Reshaping a minibinder for a Knr4/Smi1-like domain

A tryptophan, with a broad ring for packing and an NH for hydrogen bonding, sits on a helix at the binding site of this target, a Knr4/Smi1-like domain-containing protein. A script made substitutions in a 72-residue minibinder against it, and each variant was built on and compared with the best design so far, called the reference. Structures and binding outcomes alike were computer predictions, not measurements.

Target sequence: MNVEDFKQLLDERKRSHPIWFELPSDRLASQTQILEAQQALGLQLPADYTWFLKECGGGYFALAMLYSLDSSSDFHLVQINRAHPAITGRHLLFSENGCGDFYGFRIENRHCLAPVEFFDHSCGQWQTSRYNGLLSFLAEVALSN

Starting binder: MSRSAEEVAERIAESLVSSARPSGGGLRTKLKTARRSLRNLPDEFRKPFPSRASFEFAVFLAAARFLSELLR

Structure prediction before any mutation:
Amino acid sequence: MNVEDFKQLLDERKRSHPIWFELPSDRLASQTQILEAQQALGLQLPADYTWFLKECGGGYFALAMLYSLDSSSDFHLVQINRAHPAITGRHLLFSENGCGDFYGFRIENRHCLAPVEFFDHSCGQWQTSRYNGLLSFLAEVALSN
Amino acid sequence: MSRSAEEVAERIAESLVSSARPSGGGLRTKLKTARRSLRNLPDEFRKPFPSRASFEFAVFLAAARFLSELLR
Repeated sequence: MNVEDFKQLLDERKRSHPIWFELPSDRLASQTQILEAQQALGLQLPADYTWFLKECGGGYFALAMLYSLDSSSDFHLVQINRAHPAITGRHLLFSENGCGDFYGFRIENRHCLAPVEFFDHSCGQWQTSRYNGLLSFLAEVALSN
Repeated sequence: MSRSAEEVAERIAESLVSSARPSGGGLRTKLKTARRSLRNLPDEFRKPFPSRASFEFAVFLAAARFLSELLR
């Protein structure tokens, strides 16, 4: 899914499901905050995630929650990943369901791979998902019921 | 017998929705009241959640989904 199609879907869902957007999102990331987070994490974030952080912010986002770079957030990307060393050896966490499960990108050569993986706390292992990138994940998980 | 975090969040969300108008202001007020009440819940209900922030998100998610189905 490209950014243009995602924006069109997002605008339509804001009109059809305003309740999903009742809680405020986190503040938008600056380019400086993105560069600082990439240095702190030792990797390059996916381009669609940096777009999302700059344009949407993160935190609460419709029916999902995405880690943000807002310094006041309970869901700060760098802080959350540092808090889960047992599962972040080869993955960057970017979201959760609030119930102990996480979504992440596999890391190879200091870059995030585009496919979304899922950490199921009951099995204790990372699993593949059907989402081939962040925007397709958001379309299905955040913007669909 | 253990309870999954998903079940706990859904039960709390159903209670909030059944007693509220389907408006964002009503839901926000119910969540604020529930935060104060959450300190008194038995540890078994809070234990499955990684944090209070995760718990609040899980309850909001369940409530938002349920309200969306009722307002169709």

The starting binder made most of its contacts through helix 4. Its Ser68 hydrogen-bonded to that tryptophan, the target's Trp20, while its Phe57 lay against the target's Tyr60, Ala64, Met65 and Asn97. Near the beginning of the helix, the binder met a target loop containing Gly98, Cys99 and Gly100.

1. P50N/A53L/E69R changed the binder's loop residue Pro50, which rested on target Gly100, and two helix 4 residues: Ala53, against target Asp74 and Phe75, and Glu69, which grazed target Asn145. Set against the reference, the variant had inferior predicted binding. It could not be placed reliably on the target, so no new contacts could be read. Leucine may have crowded the space alanine occupied, or the loop may have missed proline's rigidity.

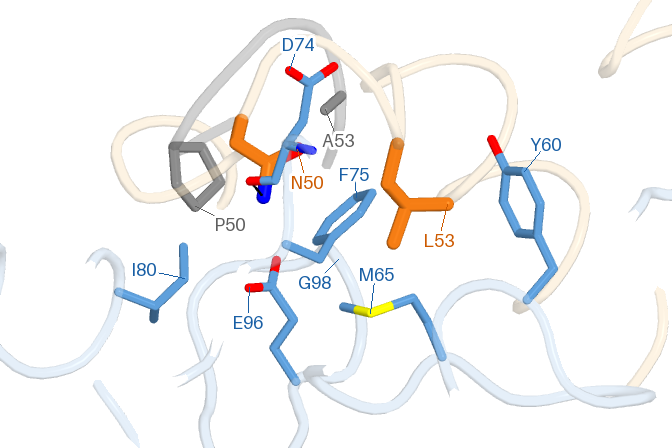
A53L and P50N near target Asp74, Phe75 and Gly98, with old side chains in gray, new ones in orange and target residues in blue. The close-ups each come from a single predicted structure, whose polar contacts are dashed; a bond that most other predictions lack is treated as absent in the text.

2. R65L replaced a helix 4 arginine that leaned on target Leu63. Taken alone, this substitution was predicted to make the binder hold far less tightly than the reference. No dependable pose emerged. Arginine's reach or polar tip may have mattered to the interface as it then stood.

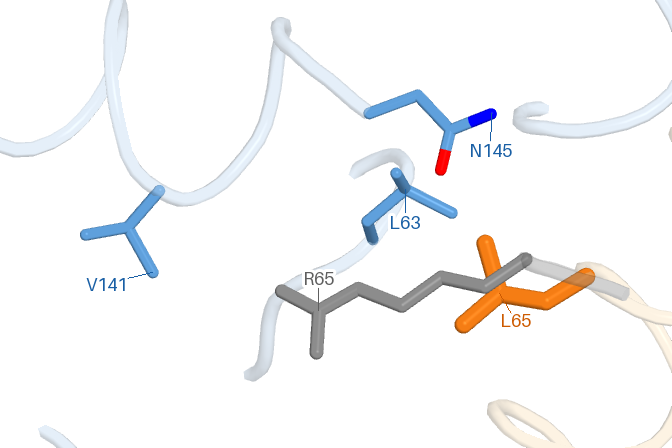
R65L beside target Leu63, Val141 and Asn145.

3. G24N altered a binder loop glycine that had no lasting contact with the target. Relative to the reference, it seemed to leave predicted complex formation unaffected. The asparagine found no partner either, and the starting design remained the reference.

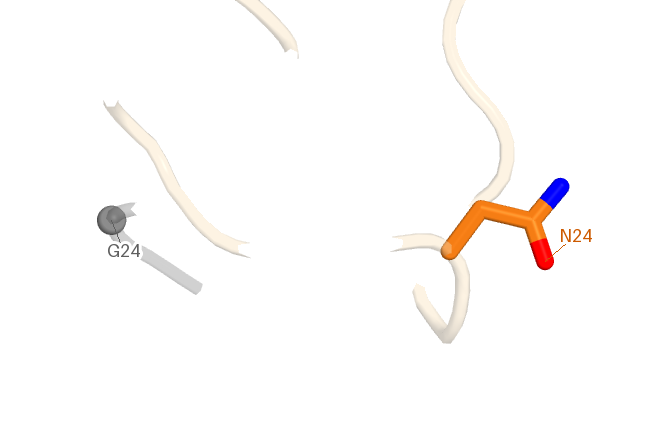
G24N, with the old binder overlaid on the new pose and no target residue near enough to draw.

4. S68D put an aspartate in place of the helix 4 serine that hydrogen-bonded to target Trp20. This binder was a far stronger predicted hit and became the reference. Asp68 kept the bond to Trp20, packed against it, and added hydrogen bonds to target His17 and Asn145. A carboxylate can accept hydrogen bonds on both oxygens, which probably suited this cluster of donors better than a single hydroxyl did.

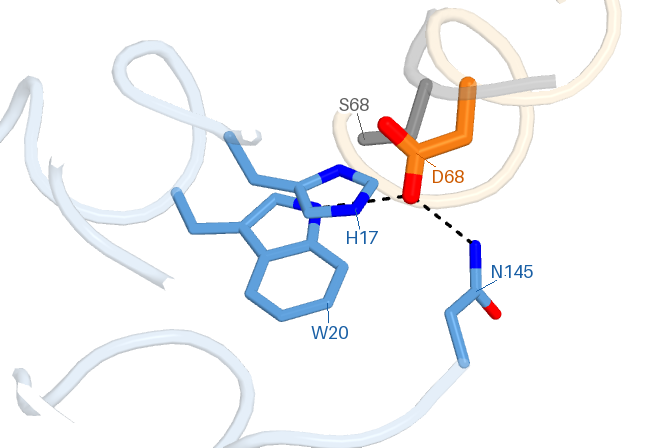
S68D among target His17, Trp20 and Asn145.

5. S2T/S23Y/R28L changed two binder loop serines, of which only Ser23 brushed the target, at Ile19, and helix 2's Arg28, which lay on target Leu23. In predicted binding, the variant was indistinguishable from the reference, and it was not kept. Thr2 and Tyr23 made no persistent contact, Leu28 met target Glu22, and the backbone hydrogen bond between binder Phe57 and target Tyr60 disappeared. Position 28 apparently did not require a positive charge.

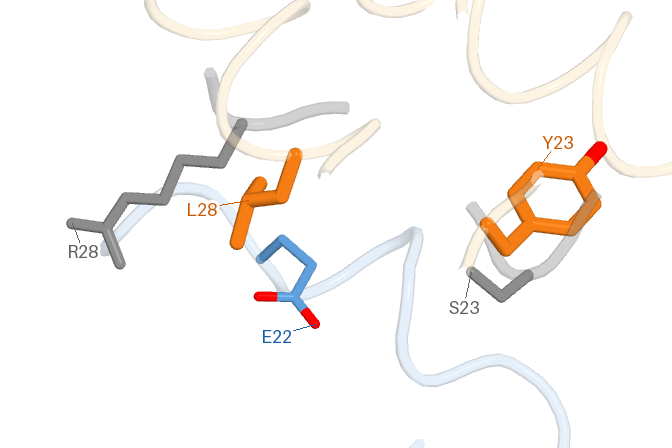
R28L and S23Y with target Glu22, the old binder overlaid on the new pose.

6. F60A/L61A/D68P replaced three helix 4 residues. Phe60 had touched target Trp20, Leu23 and Tyr60, Leu61 had touched target Leu63, and Asp68 had bonded to target His17, Trp20 and Asn145. The variant was expected to bind far less tightly than the reference. The alanines only skimmed the target, Pro68 held no stable contact, and binder Phe57 lost its backbone hydrogen bond, although binder Arg65 regained target Leu63. Reduced packing, missing hydrogen bonds and proline's strain on a helix could all have contributed.

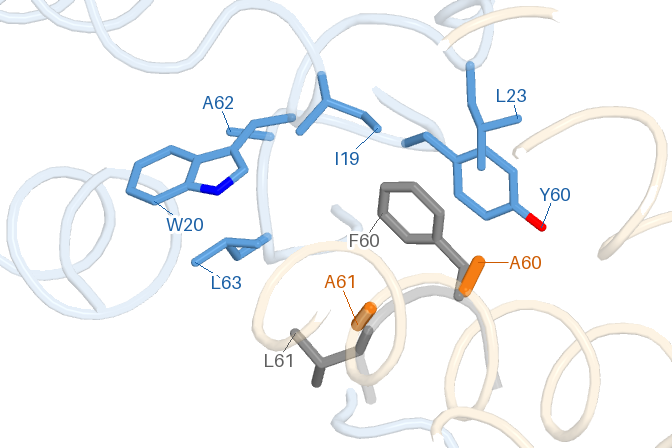
F60A and L61A facing target Trp20, Leu23, Tyr60 and Leu63.

7. R28A/F60L/R65L changed the binder's Arg28, on target Leu23; Phe60, on target Trp20, Leu23 and Tyr60; and Arg65, by then on target Asn145. Modelled complex formation seemed unaffected, and the reference stayed. Ala28 touched target Glu22, Leu60 kept only target Leu23, and Leu65 reached target Leu63 and Asn145. Among other shifts, binder Phe57 lost its backbone hydrogen bond, and binder Glu6 moved away from the like charge of target Asp101. R65L, so costly in variant 2, was tolerated here, perhaps because Asp68 now secured that end of the helix or because the accompanying substitutions compensated.

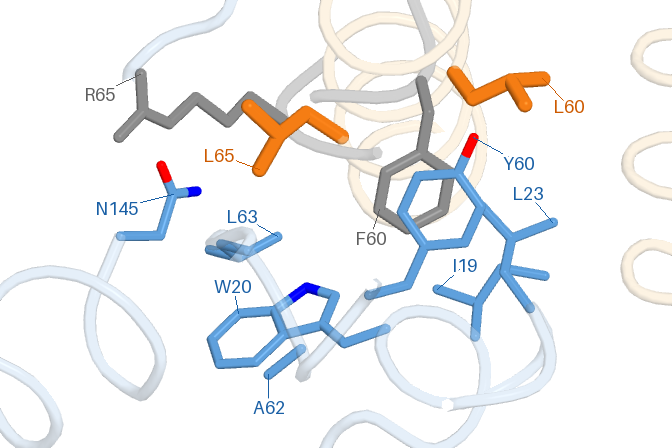
F60L and R65L with target Leu23, Tyr60, Leu63 and Asn145.

8. S54Y/F57H/D68F altered helix 4 at Ser54, which bonded to target Glu96 and touched Gly98; Phe57, which packed into the patch around target Tyr60 and Met65; and Asp68, the partner of target His17, Trp20 and Asn145. Compared with the reference, its computed binding was far inferior. The complex had no trustworthy arrangement. Phenylalanine cannot reproduce aspartate's hydrogen bonds, histidine is more polar than phenylalanine, and tyrosine needs more room than serine, so any of them might have been responsible.

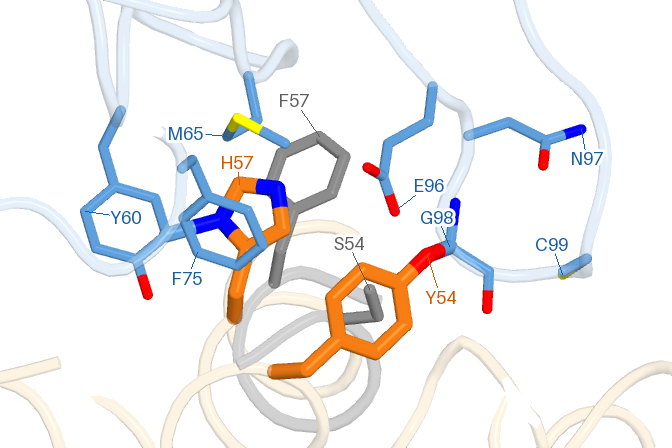
F57H and S54Y near target Tyr60, Met65, Glu96 and Gly98.

9. P50E/A58K/R65Y replaced the binder's Pro50, Ala58 and Arg65, which rested on target Gly100, Gly98 and Asn145, respectively. By prediction, this variant might well bind far less tightly than the reference. Its placement was too uncertain to show contacts. Glycines let a partner approach the backbone closely, and long charged side chains may have prevented that, though the tyrosine's effect could not be separated.

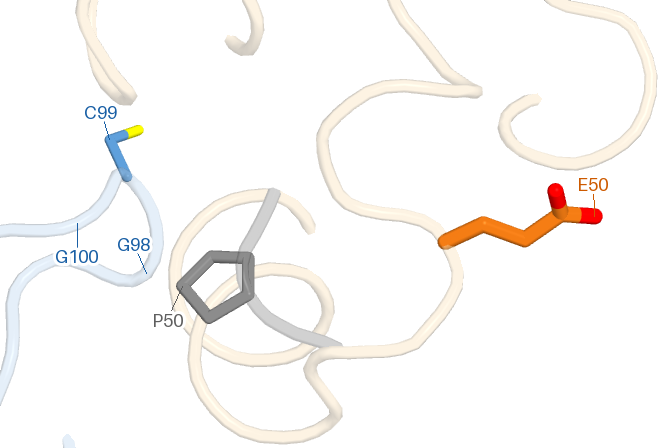
P50E beside target Gly98, Cys99 and Gly100, with the variant overlaid on the earlier design's pose.

10. R28Y/F57L/A58Q/D68M changed the binder's Arg28, on target Leu23; Phe57, in the patch around target Tyr60; Ala58, on target Gly98; and Asp68, bonded to target Trp20 and its neighbors. Relative to the reference, the set seemed to strongly disfavor complex formation in the model. Again, no reliable pose was found. As in variants 6 and 8, the carboxylate at 68 was gone, but removing the ring at 57 or enlarging 58 could also have hurt.

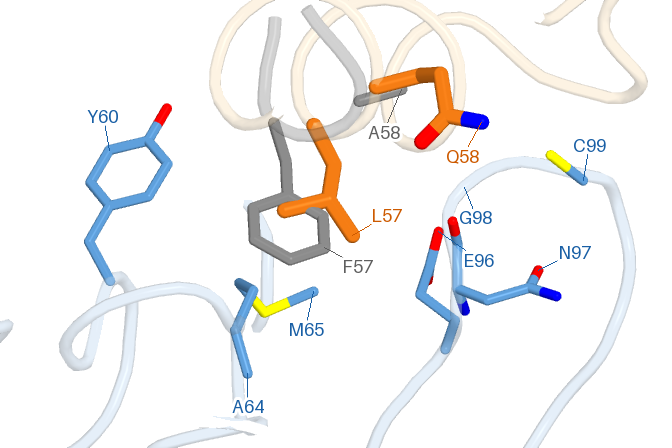
F57L and A58Q with target Tyr60, Met65, Asn97 and Gly98.

11. R36E/F60L/R72Q replaced two binder arginines without regular target contacts, in helix 2 and at the C-terminus, along with Phe60, which touched target Trp20, Leu23 and Tyr60. The resulting binder was a stronger predicted hit and took over as the reference. Leu60 packed against target Leu23 and Tyr60, and Gln72 hydrogen-bonded to the backbone of target Ser16. The binder's Pro50, Phe57 and Asp68 gained packing with target Cys99, Gly98 and His17, respectively, while Asp68 lost its bond to target Asn145. The new terminal bond or a subtle reseating may have helped, but no substitution could be credited alone.

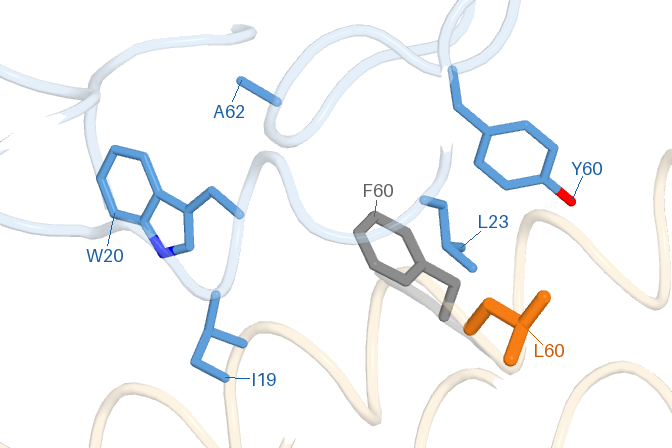
F60L among target Ile19, Trp20, Leu23 and Tyr60.

12. R35E/P50S/S54H/L61I changed the binder's Arg35 in helix 2, on target Leu23; Pro50, on target Cys99; Ser54, at target Glu96 and Gly98; and Leu61, on target Leu63. Weighed against the reference, its predicted binding was inferior. Glu35 and Ser50 lost their hold on the target. His54 kept serine's contacts and added target Phe75, while Ile61 touched target Tyr60 and Leu63. The losses at 35 and 50 may have outweighed those gains.

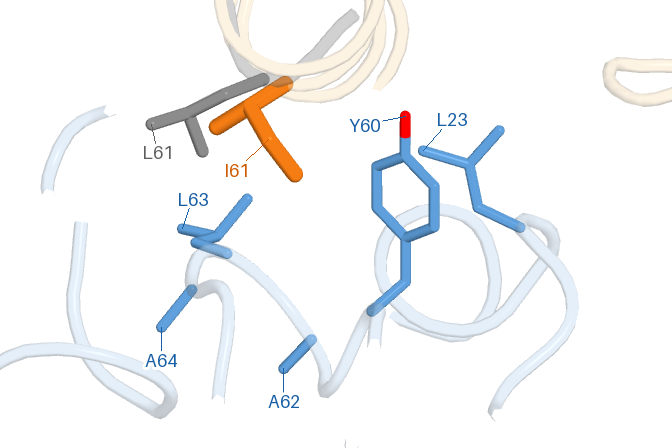
L61I near target Tyr60, Ala62 and Leu63.

13. T29E/L61R/A64L altered the binder's Thr29, a helix 2 residue with no consistent partner; Leu61, on target Leu63; and Ala64 in helix 4, which scarcely reached target Ile19 and Trp20. The variant was predicted to bind more tightly than the reference and replaced it. Leu64 packed against target Ile19, Trp20, Leu23 and Leu63. Arg61 retained target Leu63, touched target Asn97 and hydrogen-bonded to its backbone, while binder Glu6 left target Cys99. Filling a hydrophobic gap at 64 was a plausible cause, though the arginine, with its nonpolar stem and polar tip, may have shared the credit.

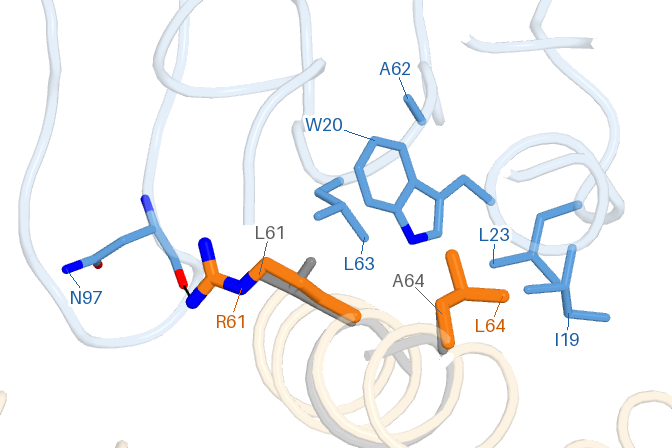
A64L and L61R with target Ile19, Trp20, Leu23, Leu63 and Asn97.

14. Q72N shortened the binder's last side chain, which by then only brushed target His17. Relative to the reference, it appeared to make no difference to computed complex formation and was not retained. Asn72 made no lasting contact, suggesting that the terminus contributed little in this pose.

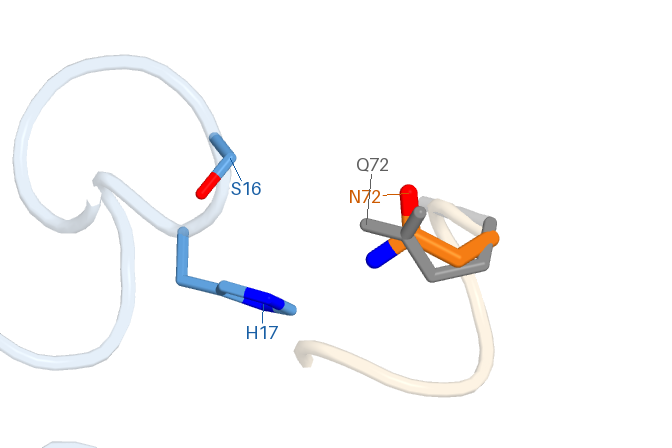
Q72N beside target Ser16 and His17.

15. A5P/R61K/Q72R changed the binder's Ala5 in helix 1, on target Cys99; Arg61, at target Leu63 and Asn97; and Gln72, just within reach of target His17. This binder was a comparable predicted hit, so the reference stood. Pro5 stayed on target Cys99, rejoined by binder Glu6, and Arg72 found no stable partner. Lys61 preserved the packing against target Leu63 and the bond to the Asn97 backbone, so either long, basic side chain apparently served.

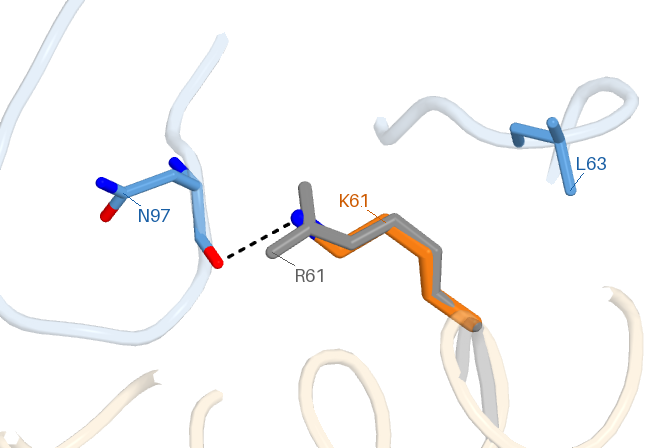
R61K with target Leu63 and Asn97.

16. A5P/V8I/P22K/A34V changed three positions in helix 1 and one in helix 2, of which only Ala5 consistently touched the target, at Cys99. Set against the reference, the variant showed superior predicted binding and was adopted. Pro5 kept that contact, and the other new residues made none. Elsewhere, the binder's Leu27 and Leu31 settled onto target Ile19, while its Arg61 stopped packing against target Asn97. The helices may have shifted against each other, but the contacts did not reveal which substitution mattered.

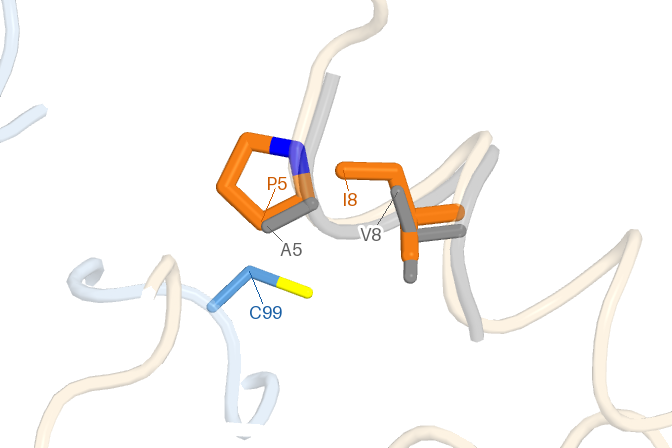
A5P and V8I with target Cys99.

Variant 16 was the best design overall, with far better predicted binding than the start. It carried S68D, R36E/F60L/R72Q, T29E/L61R/A64L and A5P/V8I/P22K/A34V.

Final binder: MSRSPEEIAERIAESLVSSARKSGGGLREKLKTVRESLRNLPDEFRKPFPSRASFEFAVLRAALRFLDELLQ

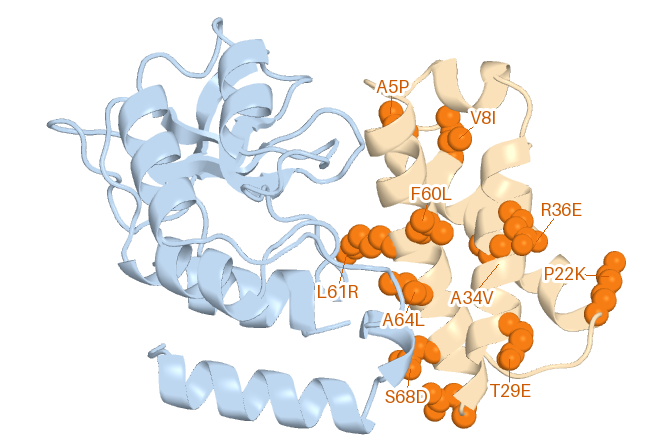
The whole final complex, with the target in pale blue, the binder in pale orange and side chains that differ from the start as orange spheres.

The predictions favored a binder whose helix 4 combined a polar anchor with a hydrophobic face. The clearest preference was for aspartate at 68, accepting hydrogen bonds from target His17 and Trp20; this was the only gain traced to a single substitution. The favored face had an aromatic Phe57 against target Tyr60 and Met65, and leucines at 60, 64 and 67 over the patch formed by target Ile19, Trp20, Leu23 and Leu63. A long, basic side chain suited position 61, where the final arginine packed against target Leu63 and bonded to that residue's backbone, while binder Arg65 bonded to target Asn145. Helix 2 added support along the target's Ile19, Glu22 and Leu23.

At the other end, the predictions favored compact binder residues: Pro50, Ser54 and Ala58 along the target's Glu96 to Gly100 stretch, and Ala53 beside target Asp74 and Phe75. They argued against enlarging those residues, replacing Phe57 or Asp68, or trimming 60 and 61 to alanine, although each of these warnings came from substitutions made in combination.